# Side-chain replacements in a minibinder against a thiol:disulfide interchange protein

The target was the thiol:disulfide interchange protein of *Alcaligenes faecalis*.

Target sequence: MKAVINGLVLSLASIGAFAQSLDERLVMATESIDIKEIVQIPIRNLKAVESEGQILYMSDNGRYVLVGQIYDIWTRKTLDTMDQIRLSTTHLSFKDMNMPIEELNTVSVGQGQSKVVAFVDPKCESCHVLIKQAQGMSDDFTFQFVFVPALGEASVNQVKHISCTPDKQGVADAVLKNHVDRLAVPQDCDLKVFNTTLVAADLMGINGVPFIVAPNGEILRGLPNDLKSWLQERG

Starting binder sequence: MDEEIREVREFLREHGDDINEFLIRYIRELLEEAERLIEDGDEDSQRPALAILIYLPPLMAAALYYRRRR

Co-folded model of the target and the binder:
């Protein structure tokens, strides 16, 4: 099952925060920046090529060759080496992004030294599989589950409950048993953590769950056949 | 780029108490990086600075969107 892909949009963010195309973003920028002209370049793919100590970026058929550097806005870094380029395409560093995962709607499972971050929805079936597997790996890994309402309005109330409950240790079991609404919540819960989590997920373009980040930062959208082996190779 | 930086600072002053704290911090950090790149004065620093300034207006719009969803 490929529940990880695509048609899944955070319902609270779907109206146009960060889900917009580059064209739409550039139009918004012209309200503040004097942009003289925008031209579509017919490039579908770029490959970074290193030869003779230089890096070039070549288009599909070799017609266009970019000479210069890529600037990564998220990490505020220029990509100057093949290692940096390779890592930027397959990995996330929450530290380099100044993304404070522990300030989000995060629930930890396990006590292992290797930390895994996973964005999940409490009603997502593959997320339930992931959470259950994490409980079976508690000696090897600590899973930091960031709960988001990725399935839309149907999940919002449960994600709010998770963000409000002081019983964080009970969250994983409550999710697996579909008992999230039974978690204790304070009468006047502050939704700051819930709202900050929506902002962070939207900023990172998290639009499908589960979204897994291995201890070494490597991304996986969805659930692999053998999660433990996949994580151990990336620890 | 002075005018664009001033506009972002005005946004932070005007909306700083009403907007999600994480987003305000993120916008401020990006602005400070653009300012640092401009102060470097190097040609290689000017394009990243401009890239940040083009990136900021959609981000500021998103910040206003999330203000309404408190």
């Amino acid at each position: 099952m490929k529940a990880v892909i695509n048609g899944l949009v955070l319902s609270l963010a779907s109206i146009g925060a960060f889900a917009q195309s580059l064209d739409e973003r550039l139009v918004m920028a012209t309200e503040s920046i004097d942009i003289k002209e925008i031209v579509q370049i017919p490039i579908r793919n770029l490959k970074a090529v290193e030869s003779e100590g230089q890096i070039l970026y070549m288009s599909d058929n070799g017609r266009y060759v970019l000479v210069g550097q890529i600037y990564d806005i998220w990490t505020r870094k220029t990509l100057d080496t093949m290692d940096q380029i390779r890592l930027s395409t397959t990995h996330l560093s929450f530290k380099d992004m100044n993304m404070p995962i522990e300030e989000l709607n995060t629930v930890s499972v396990g006590q292992g030294q290797s930390k895994v971050v996973a964005f999940v929805d409490p009603k997502c079936e593959s997320c339930h599989v992931l959470i259950k597997q994490a409980q079976g790996m508690s000696d090897d890994f600590t899973f930091q589950f960031v709960f988001v309402p990725a399935l839309g309005e149907a999940s919002v109330n449960q994600v709010k409950h998770i963000s409000c409950t002081p019983d964080k240790q009970g969250v994983a079991d409550a999710v697996l048993k579909n008992h999230v609404d039974r978690l204790a919540v304070p009468q006047d819960c502050d939704l700051k953590v819930f709202n900050t989590t929506l902002v962070a997920a939207d900023l990172m373009g998290i639009n499908g769950v589960p979204f897994i980040v291995a201890p070494n930062g490597e991304i996986l959208r969805g659930l692999p056949n053998d999660l433990k082996s996949w994580l151990q190779e990336r620890g | 780029m002075d005018e664009e930086i001033r506009e972002v600072r005005e946004f932070l002053r005007e909306h700083g108490d009403d907007i999600n704290e994480f987003l305000i911090r993120y916008i401020r950090e990006l602005l400070e990086e653009a300012e640092r790149l401009i102060e470097d004065g190097d040609e290689d620093s000017q394009r990243p600075a401009l890239a940040i300034l083009i990136y900021l207006p959609p981000l500021m719009a998103a910040a206003l969107y999330y203000r309404r969803r408190r």

All structures and binding effects described here were inferred by computation, and none was observed experimentally.

## The ends of helices 2 and 3

The first mutant of the binder carried N20→K + I54→R + Y65→L + R70→K. N20 had hydrogen-bonded to target T196 and Y65 had rested on target L12 and A17, while I54 and R70 only grazed the surface. The combination was predicted to be strongly destabilizing for binding. No reliable pose emerged, leaving the responsible replacement unknown.

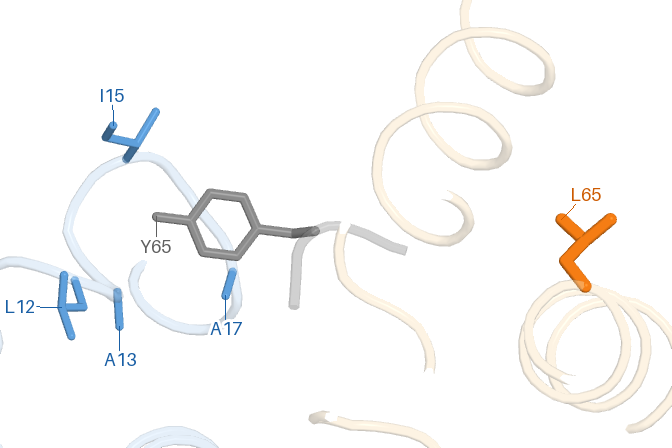
Y65→L overlaid on the earlier pose near target L12 and A17, with the old side chain gray, the new one orange and target residues blue. Here and below, any dashes link polar atoms that lie close in one sampled model; a bond that most other predictions lack is treated as absent in the text.

The next mutant, E7→Y + E21→R + I52→E + L53→M, altered a hydrogen bond to target S32, a salt bridge to target K192, packing on target Y71 and a marginal contact with target I33, respectively. The modelled result was a large loss for binding. The complex could not be placed with confidence; a positive charge facing a lysine and a carboxylate against an aromatic ring were plausible liabilities.

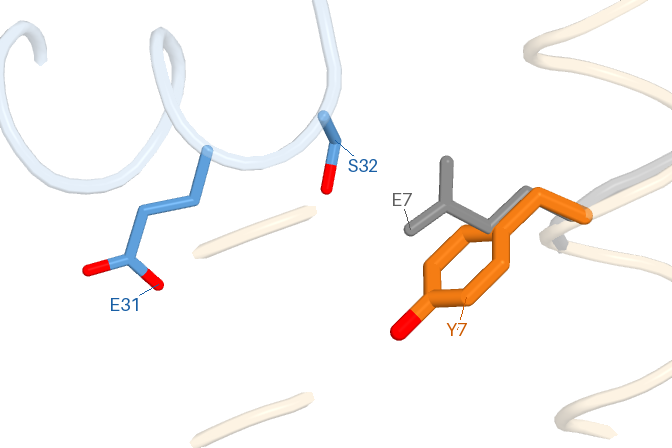
E7→Y overlaid on the earlier pose, beside target E31 and S32.

## The face of helix 3

In I19→M + A61→N + A62→L + L64→K, the old A61 had brushed target M28 and A62 had lain against target A17 and F18; I19 and L64 had no lasting contacts. This mutant was predicted to bind more strongly and became the working design. N61 now packed on target M28, and L62 additionally reached target L203. The larger side chains probably filled space that alanine had left empty, although neither was tested alone.

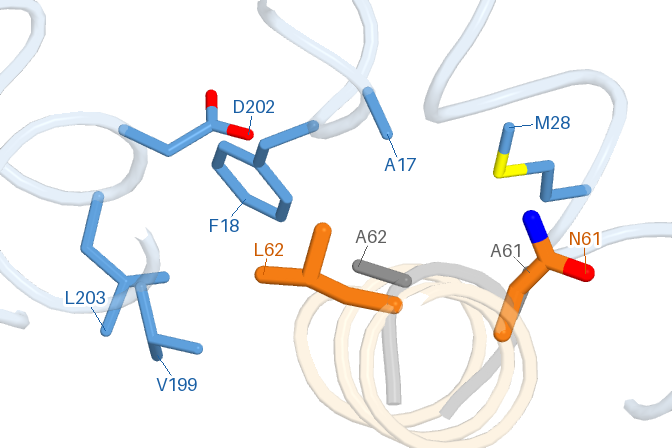
A62→L and A61→N with target A17, F18, M28 and L203.

L23→N + N61→L changed the helix 2 leucine lying on target V199 and the new asparagine on target M28. The computed verdict was greatly reduced binding. No dependable pose remained. Putting a polar amide against valine may have removed useful hydrophobic contact, but L61 could also have contributed.

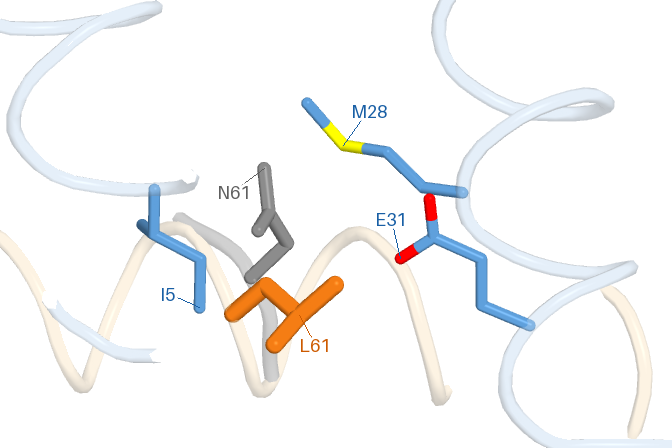
N61→L near target I5, M28 and E31.

P48→L + I54→V + L62→G + Y66→N ran along helix 3. P48 had touched target Y71, I54 target I33, and L62 target A17, F18 and L203; Y66 had packed on target L198 and V199 and hydrogen-bonded to target D202. Following these replacements, predicted binding was reduced. The pose was uncertain, but shrinking residues 62 and 66 presumably stripped away much nonpolar surface, and glycine tends to weaken helices.

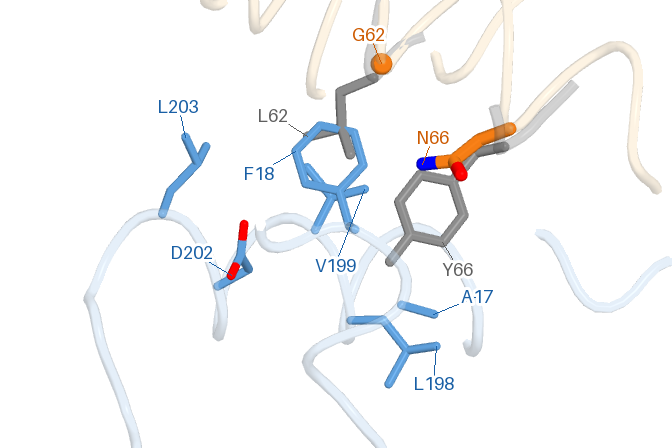
Y66→N and L62→G with target F18, L198, V199, D202 and L203.

## Helix 2 and its neighbors

E29→D + L30→Q + P58→S + L59→A involved both main helices. E29 had hydrogen-bonded to target N98, L30 had lain along target R76, P58 had contacted target F18, R25 and M28, and L59 had touched that same F18. The predicted outcome was a loss of affinity. D29 kept the hydrogen bond, but the pose shifted, Q30 and S58 made only glancing contacts, and A59 made no steady one. Lost packing seemed the likeliest cause.

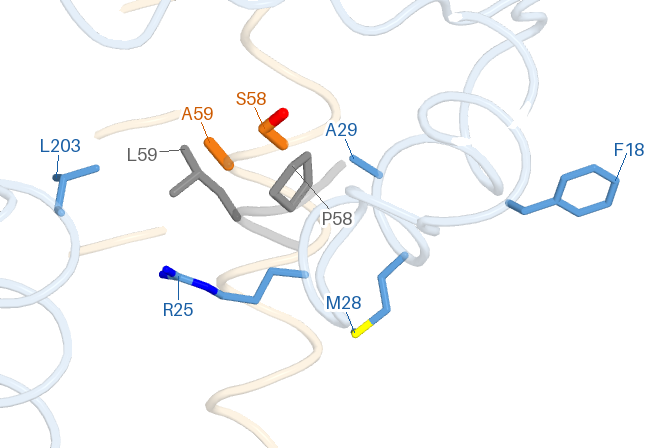
P58→S and L59→A near target F18, R25, M28 and A29.

E7→N + F22→V replaced the helix 1 partner of target S32 and a ring lying among target M99, P100, T196, V199 and A200. The pair was computed to destabilize binding. N7 lost its contact, V22 touched target P100, E103 and T196, and binder E21 came close to the like-charged target E103. That repulsion, with helix 3 losing contacts to target F18, may have mattered more than side-chain size.

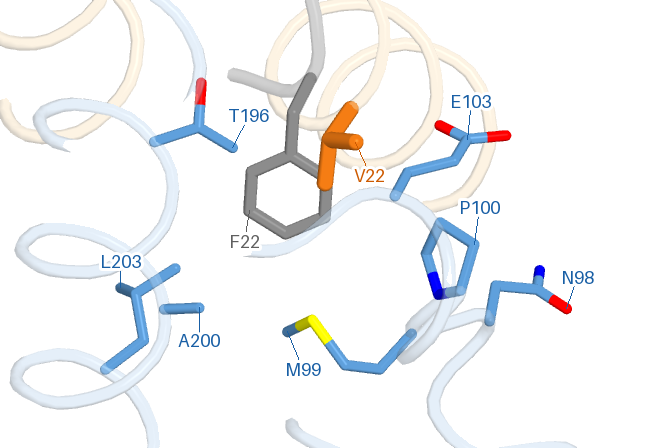
F22→V among target M99, P100, E103 and T196.

L30→D + P48→I changed the residues packed on target R76 and Y71, respectively. The prediction amounted to a loss for binding. No trustworthy pose was obtained. Aspartate might have paired with the arginine, but, like glutamine earlier, it offered less nonpolar surface than leucine.

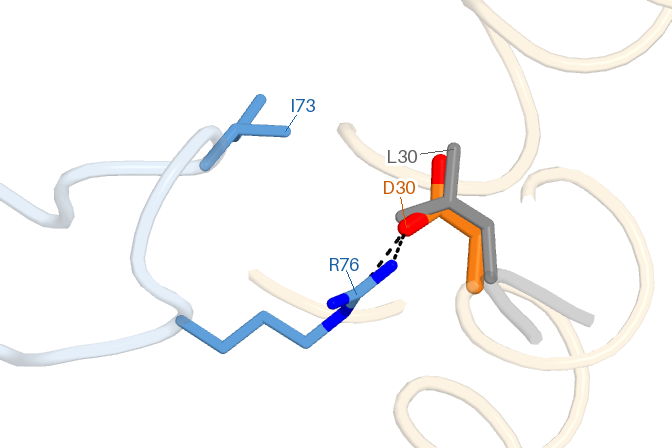
L30→D beside target I73 and R76.

In E7→D + L23→F + Y26→E + Y65→V, the old residues had contacted target S32, V199, L203, and S14 with A17, respectively. By the calculations, this mutant probably bound less strongly. F23 stayed on target V199, and E26 formed a salt bridge with target R76 and a hydrogen bond with target N98, whereas D7 and V65 disengaged. The new polar contacts apparently did not repay the lost packing and the broken salt bridge between binder E21 and target K192.

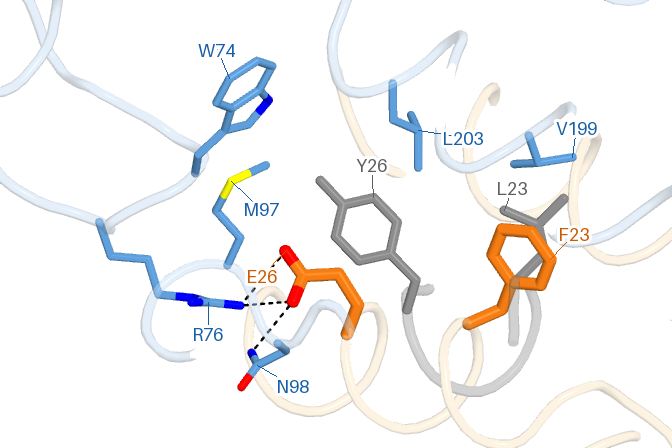
Y26→E and L23→F with target R76, N98, V199 and L203.

## The surfaces around target V199, Y71 and I33

L23→V + I52→V + Y65→V + Y66→M trimmed residues resting on target V199, Y71, S14 with A17, and L198 with V199, respectively. The modelled verdict was reduced binding. V23 and V52 kept their partners, V65 only skimmed target F18, and M66 packed on target F18, N195 and V199. Methionine could not reproduce the tyrosine's hydrogen bond to target D202, which may have been part of the cost.

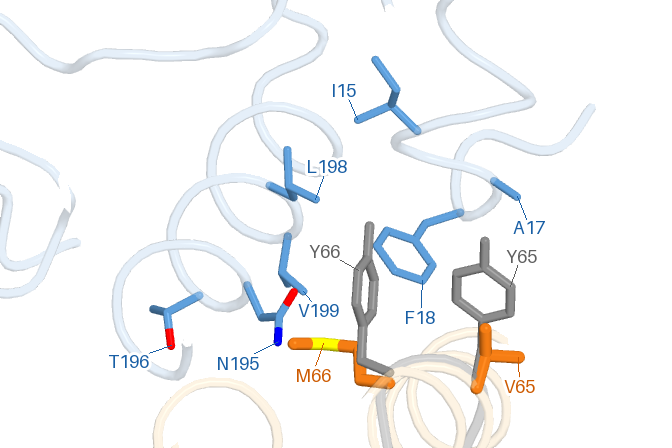
Y66→M and Y65→V near target A17, F18, N195 and V199.

E29→D + P48→K revisited the helix 2 partner of target N98 and the proline on target Y71. After this pair, predicted binding was enhanced, and the mutant became the working design. D29 was left with faint contacts, while K48 kept the packing on target Y71 and added hydrogen bonds to target Q69 and T78. Lysine was the likelier contributor, since its chain can lie along a ring while its amino group reaches polar neighbors, which leucine and isoleucine could not offer.

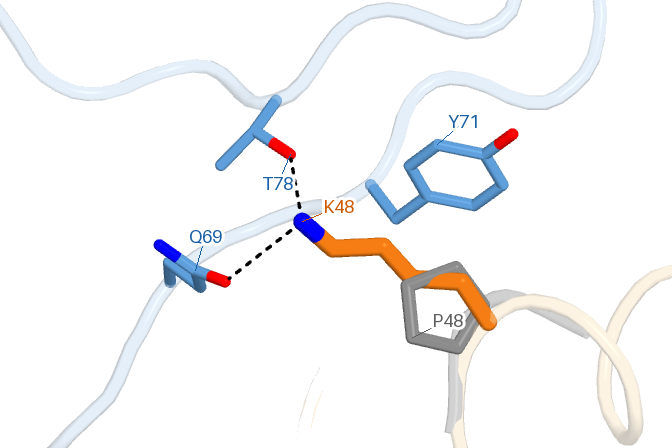
P48→K with target Q69, Y71 and T78.

L23→V + R25→F + K48→L + Y55→H replaced that lysine along with L23, on target V199 and L203; binder R25, salt-bridged to target E103; and Y55, packed on target F18 and I73 and hydrogen-bonded to target W74. A large loss of affinity was predicted. No credible pose survived, plausibly because polar links and hydrophobic bulk were removed together.

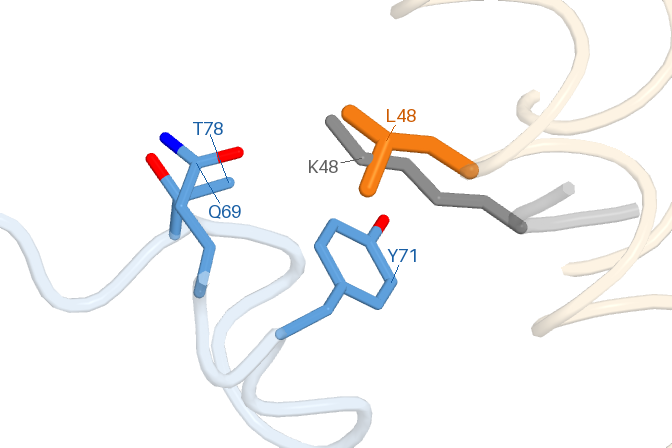
K48→L beside target Q69, Y71 and T78.

E4→K + L59→E changed a helix 1 residue on target I33 and the leucine on target F18. In the model, the pair was destabilizing for binding. K4 packed on target S32 and I33, and E59 formed a salt bridge with target R25, but binder Y55 and P58 left target F18. As with alanine at position 59, the result suggested that a sizable hydrophobic residue suited this site.

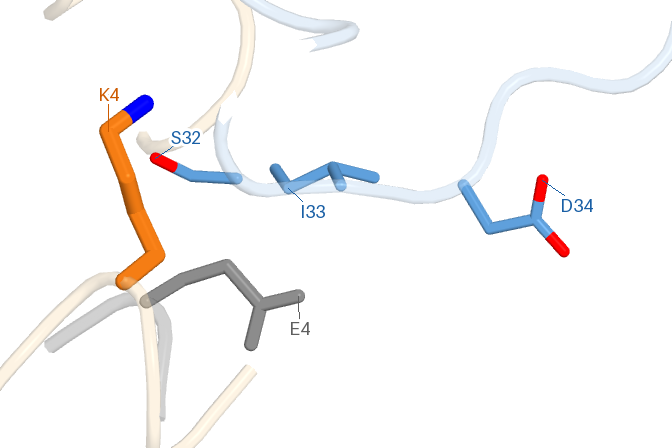
E4→K near target S32, I33 and D34.

## The turn into helix 2 and the adjoining helix 3 face

N20→G + E21→P + F22→A + R70→N chiefly remodelled the start of helix 2. N20 had contacted target T196 and V199, E21 had paired with target K192, F22 had spanned the patch from target M99 to L203, and R70 had been free. The change emerged as a predicted gain for binding and was carried forward. G20 hydrogen-bonded to target T196 through its backbone, P21 packed on target E103, A22 on target P100 and L104, and N70 hydrogen-bonded to target K160 and N195. Glycine and proline may have shaped a turn that fitted closely without the ring, so the alanine could not be credited alone.

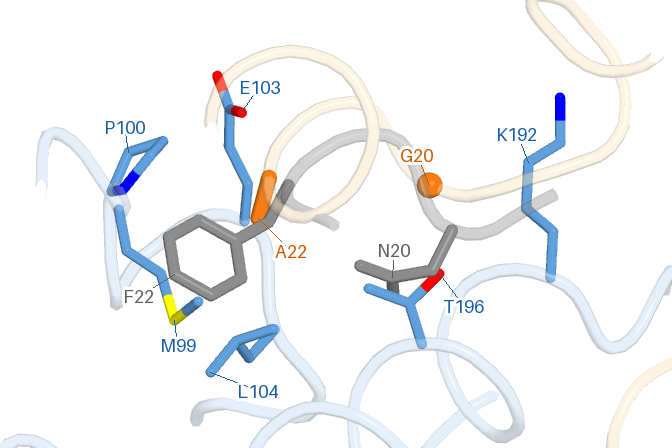
F22→A and N20→G near target P100, L104 and T196, with the old binder overlaid on the new pose.

D42→S + A63→V combined a loop residue lacking steady target contacts with an alanine just reaching target V199. This mutant was expected to bind more strongly and became the working design. V63 packed on target V199 and binder L23 gained contact with target T196, although binder E7 lost its hydrogen bond. Since S42 remained unengaged, better hydrophobic filling by valine was the simplest explanation.

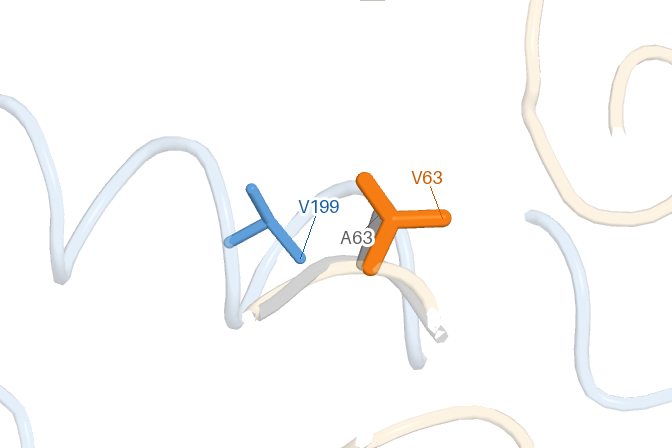
A63→V against target V199.

## Helix 3 against target A29 and S32

P57→N + R67→Y replaced a proline packed on target A29 and S32 and an arginine grazing target N195. The computed verdict was weaker binding. N57 hydrogen-bonded to target S32 and Y67 to target T196, but binder P58 lost target Q20 and M28, and binder Y26 lost target W74. The proline may have held the helix in a shape that supported those contacts.

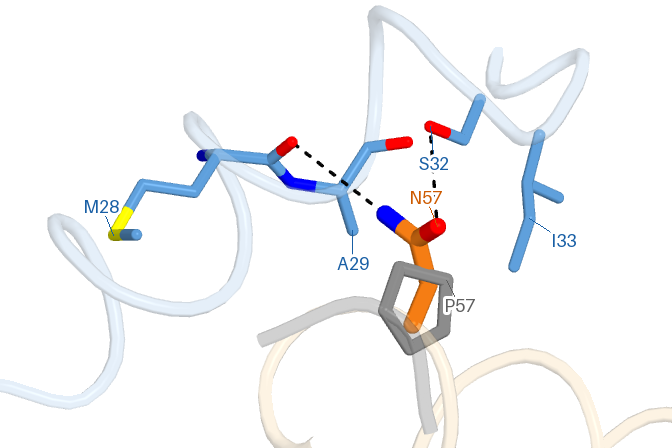
P57→N with target M28, A29, S32 and I33.

D18→G + P57→N paired the same proline replacement with one at the end of helix 1, where D18 had lightly touched target K192 and T196. Following the change, predicted binding was reduced. G18 only brushed target K192, N57 again bonded to target S32, and the same P58 and Y26 contacts disappeared. The repetition implicated the loss of proline without isolating it.

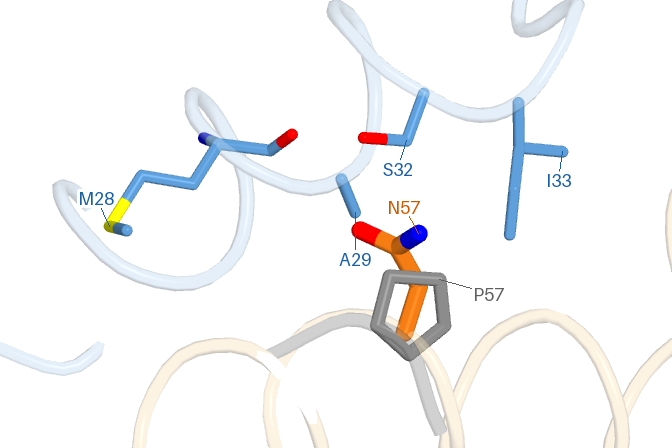
P57→N, from the mutant also carrying D18→G, near target A29, S32 and I33.

## What the predictions favored

The best design was the one completed by D42→S + A63→V. It also retained I19→M + A61→N + A62→L + L64→K, E29→D + P48→K, and N20→G + E21→P + F22→A + R70→N. Its interface was confidently modelled, and it was predicted to bind far better than the starting design.

Final binder sequence: MDEEIREVREFLREHGDDMGPALIRYIRDLLEEAERLIEDGSEDSQRKALAILIYLPPLMNLVKYYRRRN

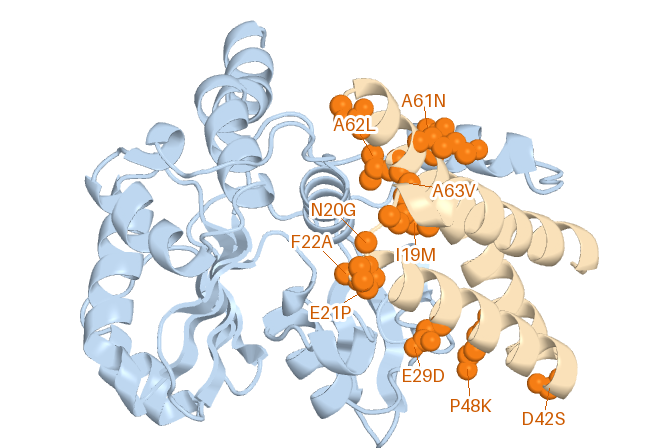
The final complex, with the target pale blue, the binder pale orange and side chains differing from the start as orange spheres.

The predictions favored hydrophobic coverage of target V199 and L203 by binder L23, Y26, L59, L62 and V63, with a tyrosine at 66 able to both pack and hydrogen-bond to target D202. Around target Y71, I73, W74 and R76, they favored nonpolar or aromatic residues at binder positions 30, 52 and 55, and a lysine at 48 reaching target T78. Prolines at 57 and 58 suited the surface from target R25 to S32, and a compact G20, P21 and A22 turn suited target P100, E103 and T196.

Because replacements were always combined, these preferences remained inferences. The predictions argued against shrinking the central hydrophobic residues, replacing the helix 3 prolines at 57 and 58, and trading packing at 26, 30 or 59 for polar side chains, even where a new salt bridge formed.